# Fitting a nanobody around an exposed tryptophan

How do you grip a surface where a tryptophan sits among loops, backbone polar groups and acidic side chains? A binder has to cover the greasy ring while compensating the polar groups for any water it displaces. That is the problem posed by this site on a phosphotyrosine protein phosphatase I domain-containing protein from Chloroflexota.

Target sequence: MACYPGTCLPFVTCYDPNGGSTFMANILIVCTANICRSPVAEAILRDRLSNQGLDGWQVGSAGTWASAGQLASYYSVEIMAEQDLDITGHTSKPVDDKLLGESDLILCMELGHVEALKTEFPQYTSRIYPLSEMTGQLYSIHDPYGEPRPAYEKMVAELTQLIEDGLPRIIKLARNNEEKRLDGKGD

Starting nanobody: QVQLVESGGGLVQAGGSLRLSCAASGRTFGIIGMGWYRQAPGKQRELVAAILNDGYTKYGDFVKGRFTISRGNAKNTVYLQMNSLSVEDTAVYYCAATKSYFIPSRASSRSGSFYWGQGTQVTVSS

Folding the sequences together gives this model.
């Protein structure tokens, strides 16, 4: 099958000479419970990708200790709403093999999350990074769980800055890994 | 290298309560969470409850608010308060300790990530 202007065929990656996206990458954000940090990072990343014309890219989130079906924390919802980002529809879900396998890039809040996932799912090691590494740093993002609202405000500001500064590398890594996945999954 | 000692199991009437306890000893540095799995004959161990060092808790879906995990004042000690017990809760309850941020809803032996107790029998009679 071939790629023509205005057509994108299954099992073939199209080069886009105008720099717009022809790929539909899947990005997964991981924290512990999937209620405080990763729903915030998910919403910010989705919004910033949309601003880059990458509306078709998928962003989700999950937790290494999460129970299914919990809402995002009250303060995370409140602060995000003040930034016109609605996370009230979020429900938590545990990390599993299916979510990781569907993801082209996996971005963790903590270094301990990275090590736990690489240990449990070594087949996905090349896709798993701490979010801080997208800006060339290596540190864990503090969990505001059980703390007052200013801790959540600090967390939201930190995630916003990391995602904005790291966006070029996030896009590059997710594209490269999607290309490898689609090429390796040709008939 | 890490020993987990469970206590508090036994026989109880349906609708009754039990409190399980578990203490970890030995090389406990780096343990970040403790909890309980249970195993009925012929089945995999399933998560009952777990608690991280920071107090975050996770419960199995079947718990439905009936059980509460808590940390004791003693280092590396956890309790499971089990209320409104039914015959379906009959199982061997295993204390578990982990150095890993990942905790599965169902468990088999995990390389270097989990330490297991010997198990304590809970039997709920109708």
């Amino acid at each position: 099958m071939a790629c023509y202007p205005g057509t994108c065929l299954p099992f073939v990656t199209c080069y886009d000479p105008n720099g717009g996206s022809t790929f539909m990458a899947n990005i997964l954000i991981v924290c512990t419970a999937n209620i405080c940090r990763s729903p915030v990072a998910e919403a910010i990343l989705r919004d910033r990708l949309s601003n880059q014309g990458l509306d078709g890219w998928q962003v989700g989130s999950a937790g290494t200790w999460a129970s299914a079906g919990q809402l995002a924390s009250y303060y995370s919802v409140e602060i995000m709403a003040e930034q016109d980002l609605d996370i009230t529809g979020h429900t938590s879900k545990p990390v599993d093999d299916k979510l990781l396998g569907e993801s082209d890039l996996i971005l963790c809040m903590e270094l301990g999350h990275v090590e736990a996932l690489k240990t449990e799912f070594p087949q996905y090691t090349s896709r798993i990074y701490p979010l801080s590494e997208m800006t060339g740093q290596l540190y864990s993002i503090h969990d505001p769980y059980g703390e007052p609202r200013p801790a959540y405000e600090k967390m939201v500001a930190e995630l916003t800055q990391l995602i904005e500064d790291g966006l070029p590398r996030i896009i590059k890594l997710a594209r490269n890994n999607e290309e490898k996945r689609l090429d390796g999954k040709g008939d | 290298q890490v020993q987990l000692v469970e206590s508090g199991g036994g026989l109880v009437q349906a609708g009754g309560s039990l409190r399980l306890s578990c203490a970890a000893s030995g090389r406990t540095f780096g343990i970040i969470g403790m909890g309980w799995y249970r195993q009925a004959p012929g089945k995999q161990r399933e998560l009952v409850a777990a608690i991280l060092n920071d107090g975050y808790t996770k419960y199995g879906d079947f718990v439905k608010g009936r059980f509460t995990i808590s940390r004791g004042n003693a280092k590396n000690t956890v309790y499971l308060q089990m209320n409104s017990l039914s015959v379906e809760d009959t199982a061997v309850y295993y204390c578990a300790a982990t150095k890993s941020y990942f905790i599965p809803s169902r468990a088999s032996s995990r390389s270097g990530s989990f330490y297991w107790g010997q198990g304590t029998q809970v039997t709920v009679s109708s």

Residues are numbered sequentially along each chain, not by an antibody scheme. Each variant is compared with the parent, meaning the best design so far. All structures and binding effects here are computed, and would need experiments to confirm them.

## G33L

Q: Binder G33, in CDR1, just grazes target W65. Would G33L outcompete the parent?

A: No, it is predicted to lose. No reliable pose emerges, but leucine may be too bulky for a spot held by glycine.

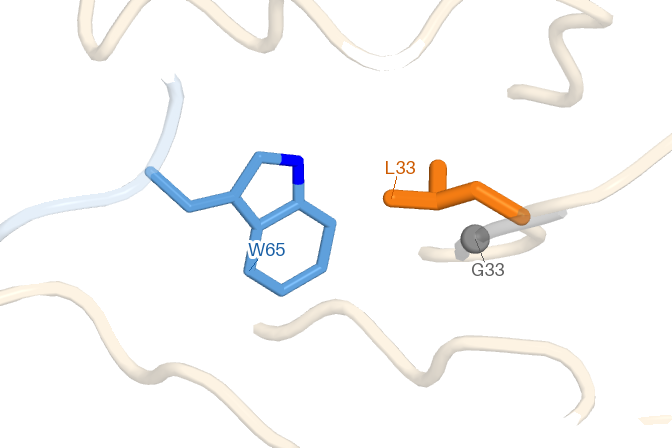
G33L beside target W65, with the old residue in gray, the new in orange and the target in blue. Dashes in these pictures mark polar contacts in a single prediction; the description keeps to bonds found in a majority of the models.

## G33E and S113D

Q: Binder G33 and S113 lightly brush target W65 and T119, respectively. Which way does binding move with G33E plus S113D?

A: Downward, in the prediction, with no trustworthy pose. Extra negative charge may suit this acidic site poorly, though either mutation could be responsible.

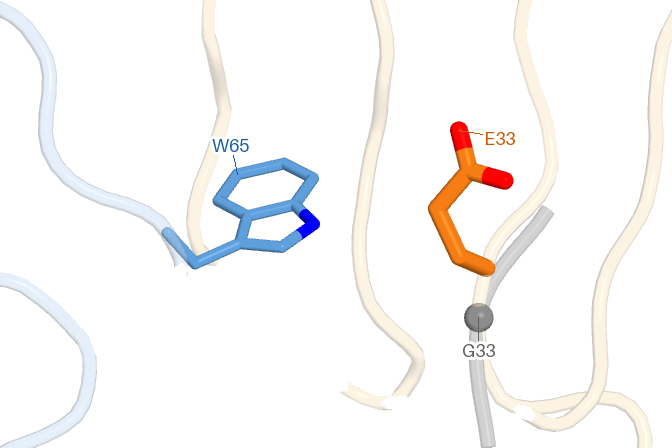
G33E next to target W65.

## F102Y

Q: Binder F102, in CDR3, rests against target T64, E120 and F121. Would you expect F102Y to loosen the hold?

A: No, the modelled hold tightens, and this variant becomes the parent. Tyrosine keeps those contacts and also reaches target V95. Its hydroxyl probably extends the fit while the ring preserves the packing.

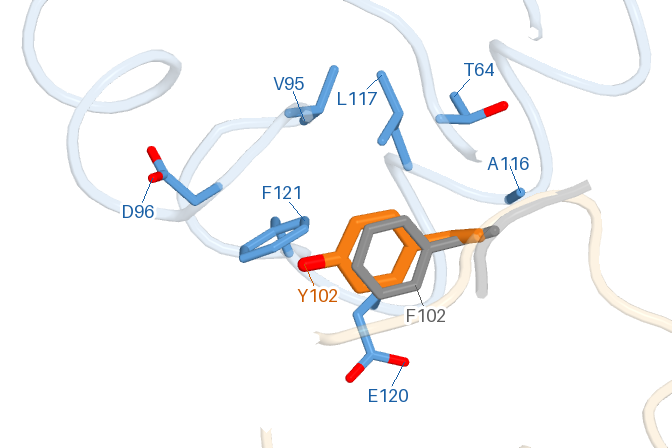
F102Y among target residues including T64, V95, E120 and F121.

## A107G

Q: Binder A107, in CDR3, has no lasting contact with the target. How does A107G alter the interaction?

A: The predicted interaction is enhanced, and A107G is carried forward. Glycine makes no steady contact either, but binder S109 gains a hydrogen bond to target E120. Binder Y101 settles against target E110, recovering a hydrogen bond present in the starting design. Glycine's backbone freedom may let the loop seat better.

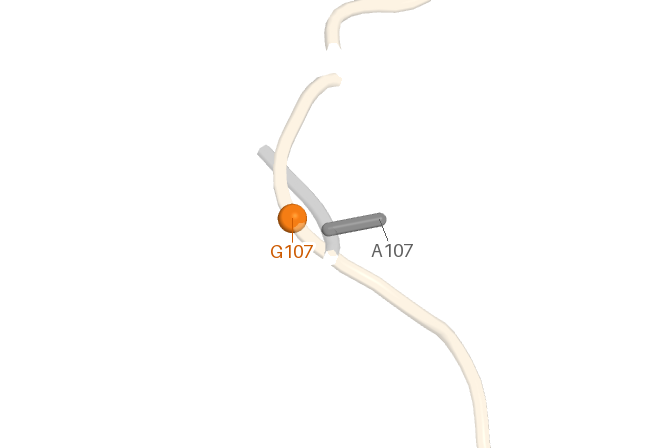
A107G, with no target residue near enough to draw.

## Y102S

Q: In this parent, binder Y102 lies against target T64, E120 and F121. Would Y102S compete better for the target?

A: No, it is expected to lose badly. There is no convincing pose, but serine is probably too small to replace the ring's packing.

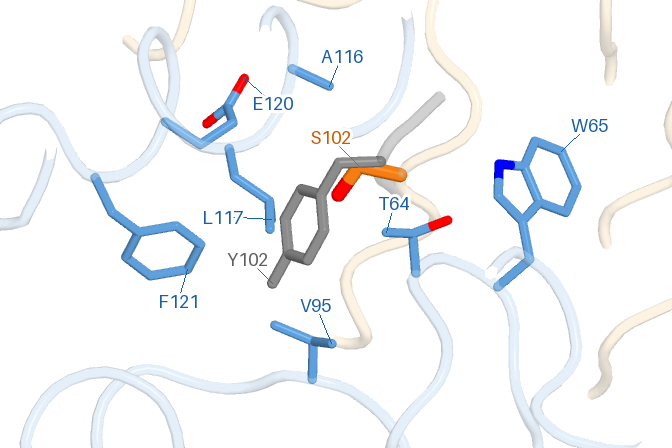
Y102S laid onto the parent's pose, near target T64, V95, E120 and F121.

## Y101N

Q: Binder Y101 makes backbone hydrogen bonds with target T64 and W65, bonds to target E110, and leans on target E110, G112 and H113. In which direction does Y101N shift binding?

A: Sharply downward, by the computed estimate, and the binder cannot be placed reliably. Asparagine likely lacks the reach and flat surface to span those partners.

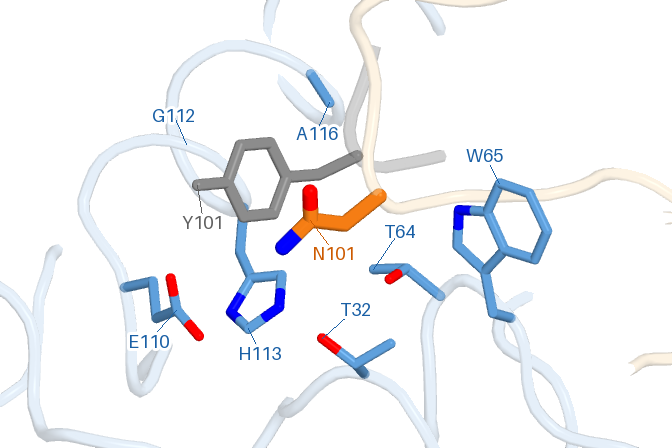
Y101N overlaid on the parent's pose, with target T64, W65, E110, G112 and H113.

## T98H and Y102N

Q: Binder T98 touches target W65, while binder Y102 meets target T64, E120 and F121. Would T98H with Y102N loosen the hold?

A: Yes, the predicted hold loosens greatly, leaving no dependable pose. Losing the ring is a plausible cause, as with Y102S, but histidine could also crowd the tryptophan.

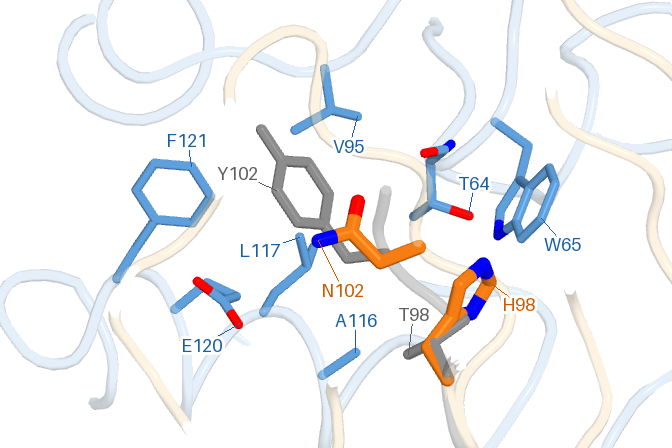
Y102N and T98H laid onto the parent's pose, near target T64, W65, E120 and F121.

## Y102F and S109R

Q: Binder Y102 contacts target T64, E120 and F121, and binder S109 hydrogen-bonds to that same glutamate. What do Y102F and S109R do to the interaction?

A: It is greatly diminished in the prediction, with no credible pose. Y102F undoes an earlier gain, and arginine, despite its complementary charge, may be too long to replace serine's bond. Their shares of the loss are unknown.

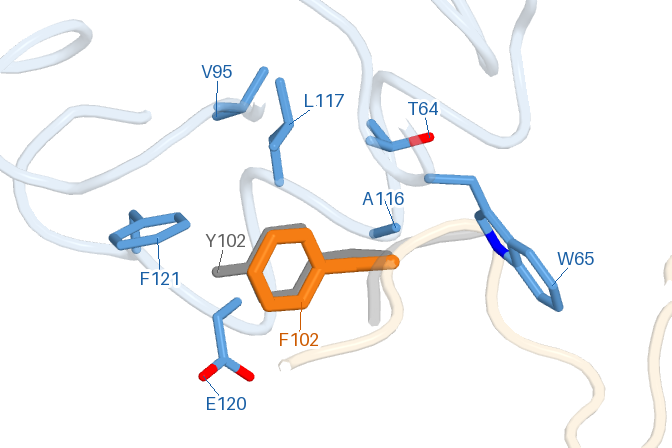
Y102F with target T64, V95, E120 and F121.

## L52W and Y101E

Q: Binder L52, in CDR2, sits against target W65, and binder Y101 engages target T64, W65, E110, G112 and H113. Would L52W plus Y101E outcompete the parent?

A: No, it is predicted to fall far behind, and its placement is uncertain. The new tryptophan may not fit, the new glutamate may repel target E110, or both.

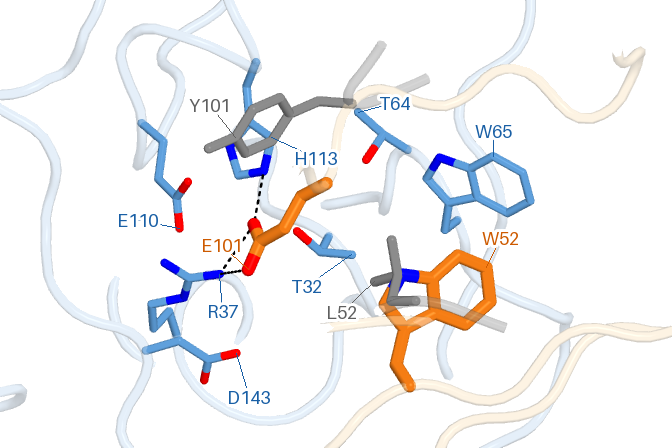
Y101E and L52W near target T64, W65, E110 and H113.

## A50I

Q: Binder A50, in CDR2, nestles against target W65. Which way does A50I move binding?

A: Steeply downward, according to the model. No reliable pose results, but a space that suits a methyl group probably cannot take branched isoleucine.

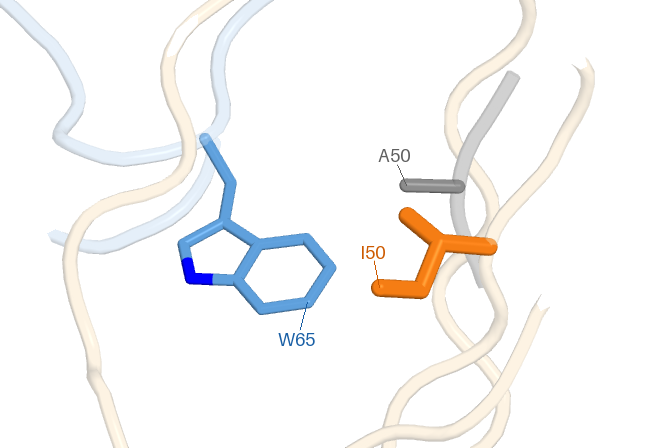
A50I beside target W65.

## L52N and I103L

Q: Binder L52 and I103 both touch target W65, and I103 shares a backbone-to-backbone hydrogen bond with target T64. Would L52N with I103L loosen the hold?

A: No, the computed hold tightens, and both mutations join the parent. The new residues keep those contacts. Binder Y56 now also reaches target T32, while binder Y101 loses its bond and packing with target E110. A subtle repacking around the tryptophan is possible, but the contacts neither explain the gain nor assign it to one mutation.

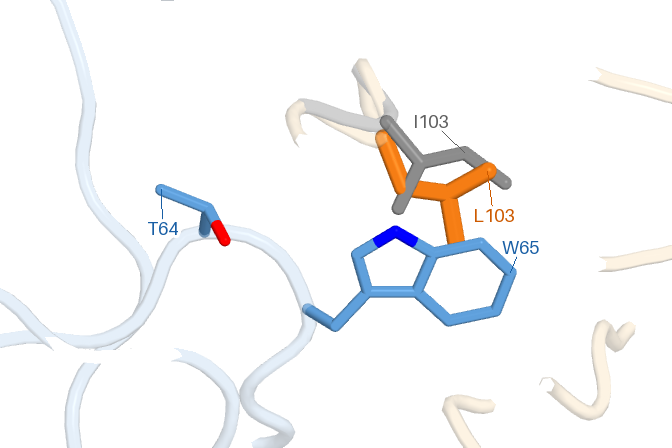
I103L with target T64 and W65.

## G33M

Q: Binder G33 still only skims target W65. How does G33M change the interaction?

A: The modelled interaction is diminished, even though methionine does press against the tryptophan. Together with the leucine result, this suggests that a large side chain here costs more in fit than it earns in contact.

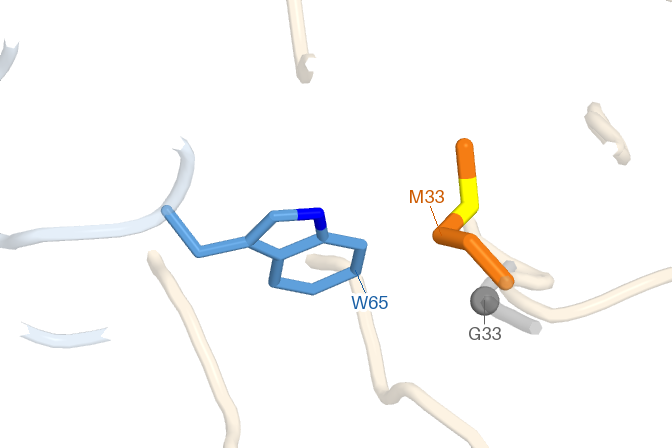
G33M alongside target W65.

## N52L and Y56I

Q: Binder N52 touches target W65. Binder Y56 spreads over target T32, A33, I35, D143 and Y145, hydrogen-bonding to the aspartate. Would N52L plus Y56I beat the parent?

A: No, it is expected to lose. Leucine still meets target W65, but isoleucine keeps only target A33 and Y145. The smaller footprint and missing hydrogen bond are likely costs, although restoring leucine may also contribute.

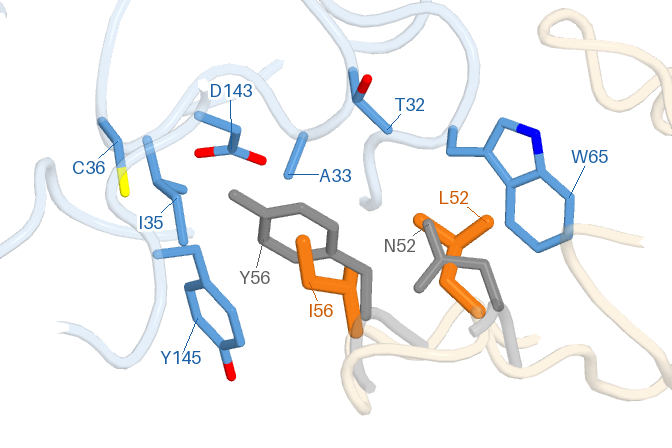
Y56I and N52L with target T32, A33, I35, W65, D143 and Y145.

## I51L

Q: Binder I51 makes only glancing contact with target W65. In which direction does I51L move binding?

A: Neither: predicted binding is about the same, and the parent stays. Leucine is just as peripheral, so the target probably sees little difference.

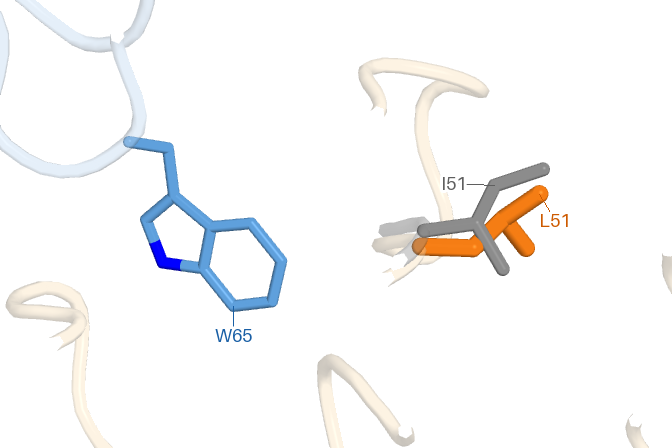
I51L near target W65.

## K58F

Q: Binder K58, in CDR2, lies along target W65 and A66. Would you expect K58F to loosen the hold?

A: Yes, the predicted hold loosens. Phenylalanine touches target A66 and S67 but leaves the tryptophan. A rigid ring may be unable to follow the surface as flexible lysine does.

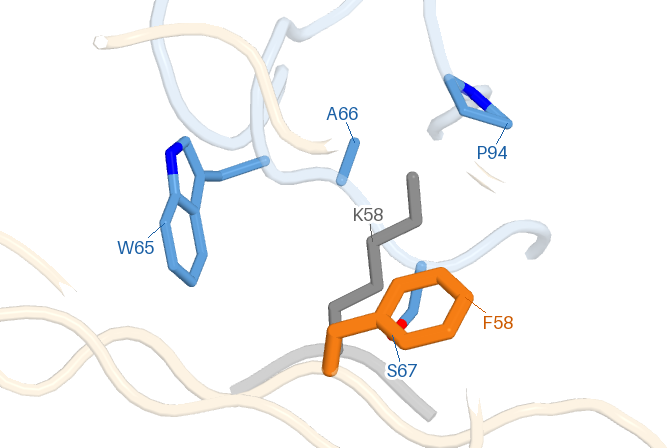
K58F with target W65, A66, S67 and P94.

## N52Y and R110L

Q: Binder N52 contacts target W65. Binder R110 rests on target E120 and P122, with a backbone hydrogen bond to the glutamate. How do N52Y and R110L alter the interaction?

A: It is predicted to be much diminished, and no dependable pose is found. Tyrosine may crowd the tryptophan, while leucine removes a positive charge beside target E120. Either could dominate.

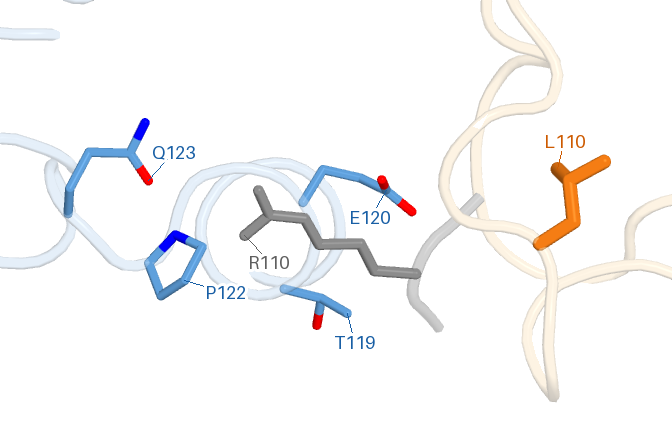
R110L laid onto the parent's pose, near target T119, E120, P122 and Q123.

## The resulting design: L52N, F102Y, I103L and A107G

The best design overall carries these four mutations. It is predicted to bind far better than the starting nanobody, with moderate confidence in the modelled interface.

Final sequence: QVQLVESGGGLVQAGGSLRLSCAASGRTFGIIGMGWYRQAPGKQRELVAAINNDGYTKYGDFVKGRFTISRGNAKNTVYLQMNSLSVEDTAVYYCAATKSYYLPSRGSSRSGSFYWGQGTQVTVSS

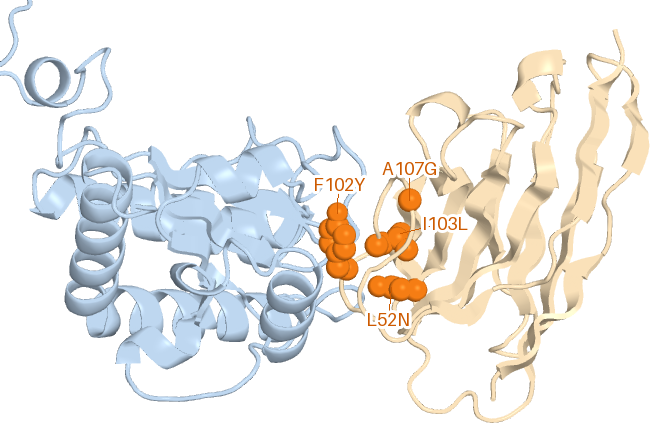
The final complex, with the target in pale blue, the binder in pale orange and the mutated side chains as orange spheres.

## What this target wants

The predictions favor surrounding target W65 without crowding it: glycine at binder position 33, alanine at 50, flexible lysine at 58, and asparagine at 52 paired with leucine at 103. Backbone hydrogen bonds involving binder residues 101 and 103 secure the same target loop.

They also favor tyrosines around that center. Binder Y56 covers the patch around target A33 and Y145 and bonds to target D143, binder Y101 lies on target G112 and H113, and binder Y102 fits against target V95, L117, E120 and F121. Glycine at binder position 107 seems to help indirectly, while binder S109, R110 and S111 hydrogen-bond with target E120.

The predictions disfavor bulk at binder positions 33 and 50, phenylalanine at 58, and small polar replacements for the rings at 101 and 102. Aromatics at 52, added acidic residues, and replacing binder Y56, S109 or R110 also look risky, though that evidence comes only from paired mutations.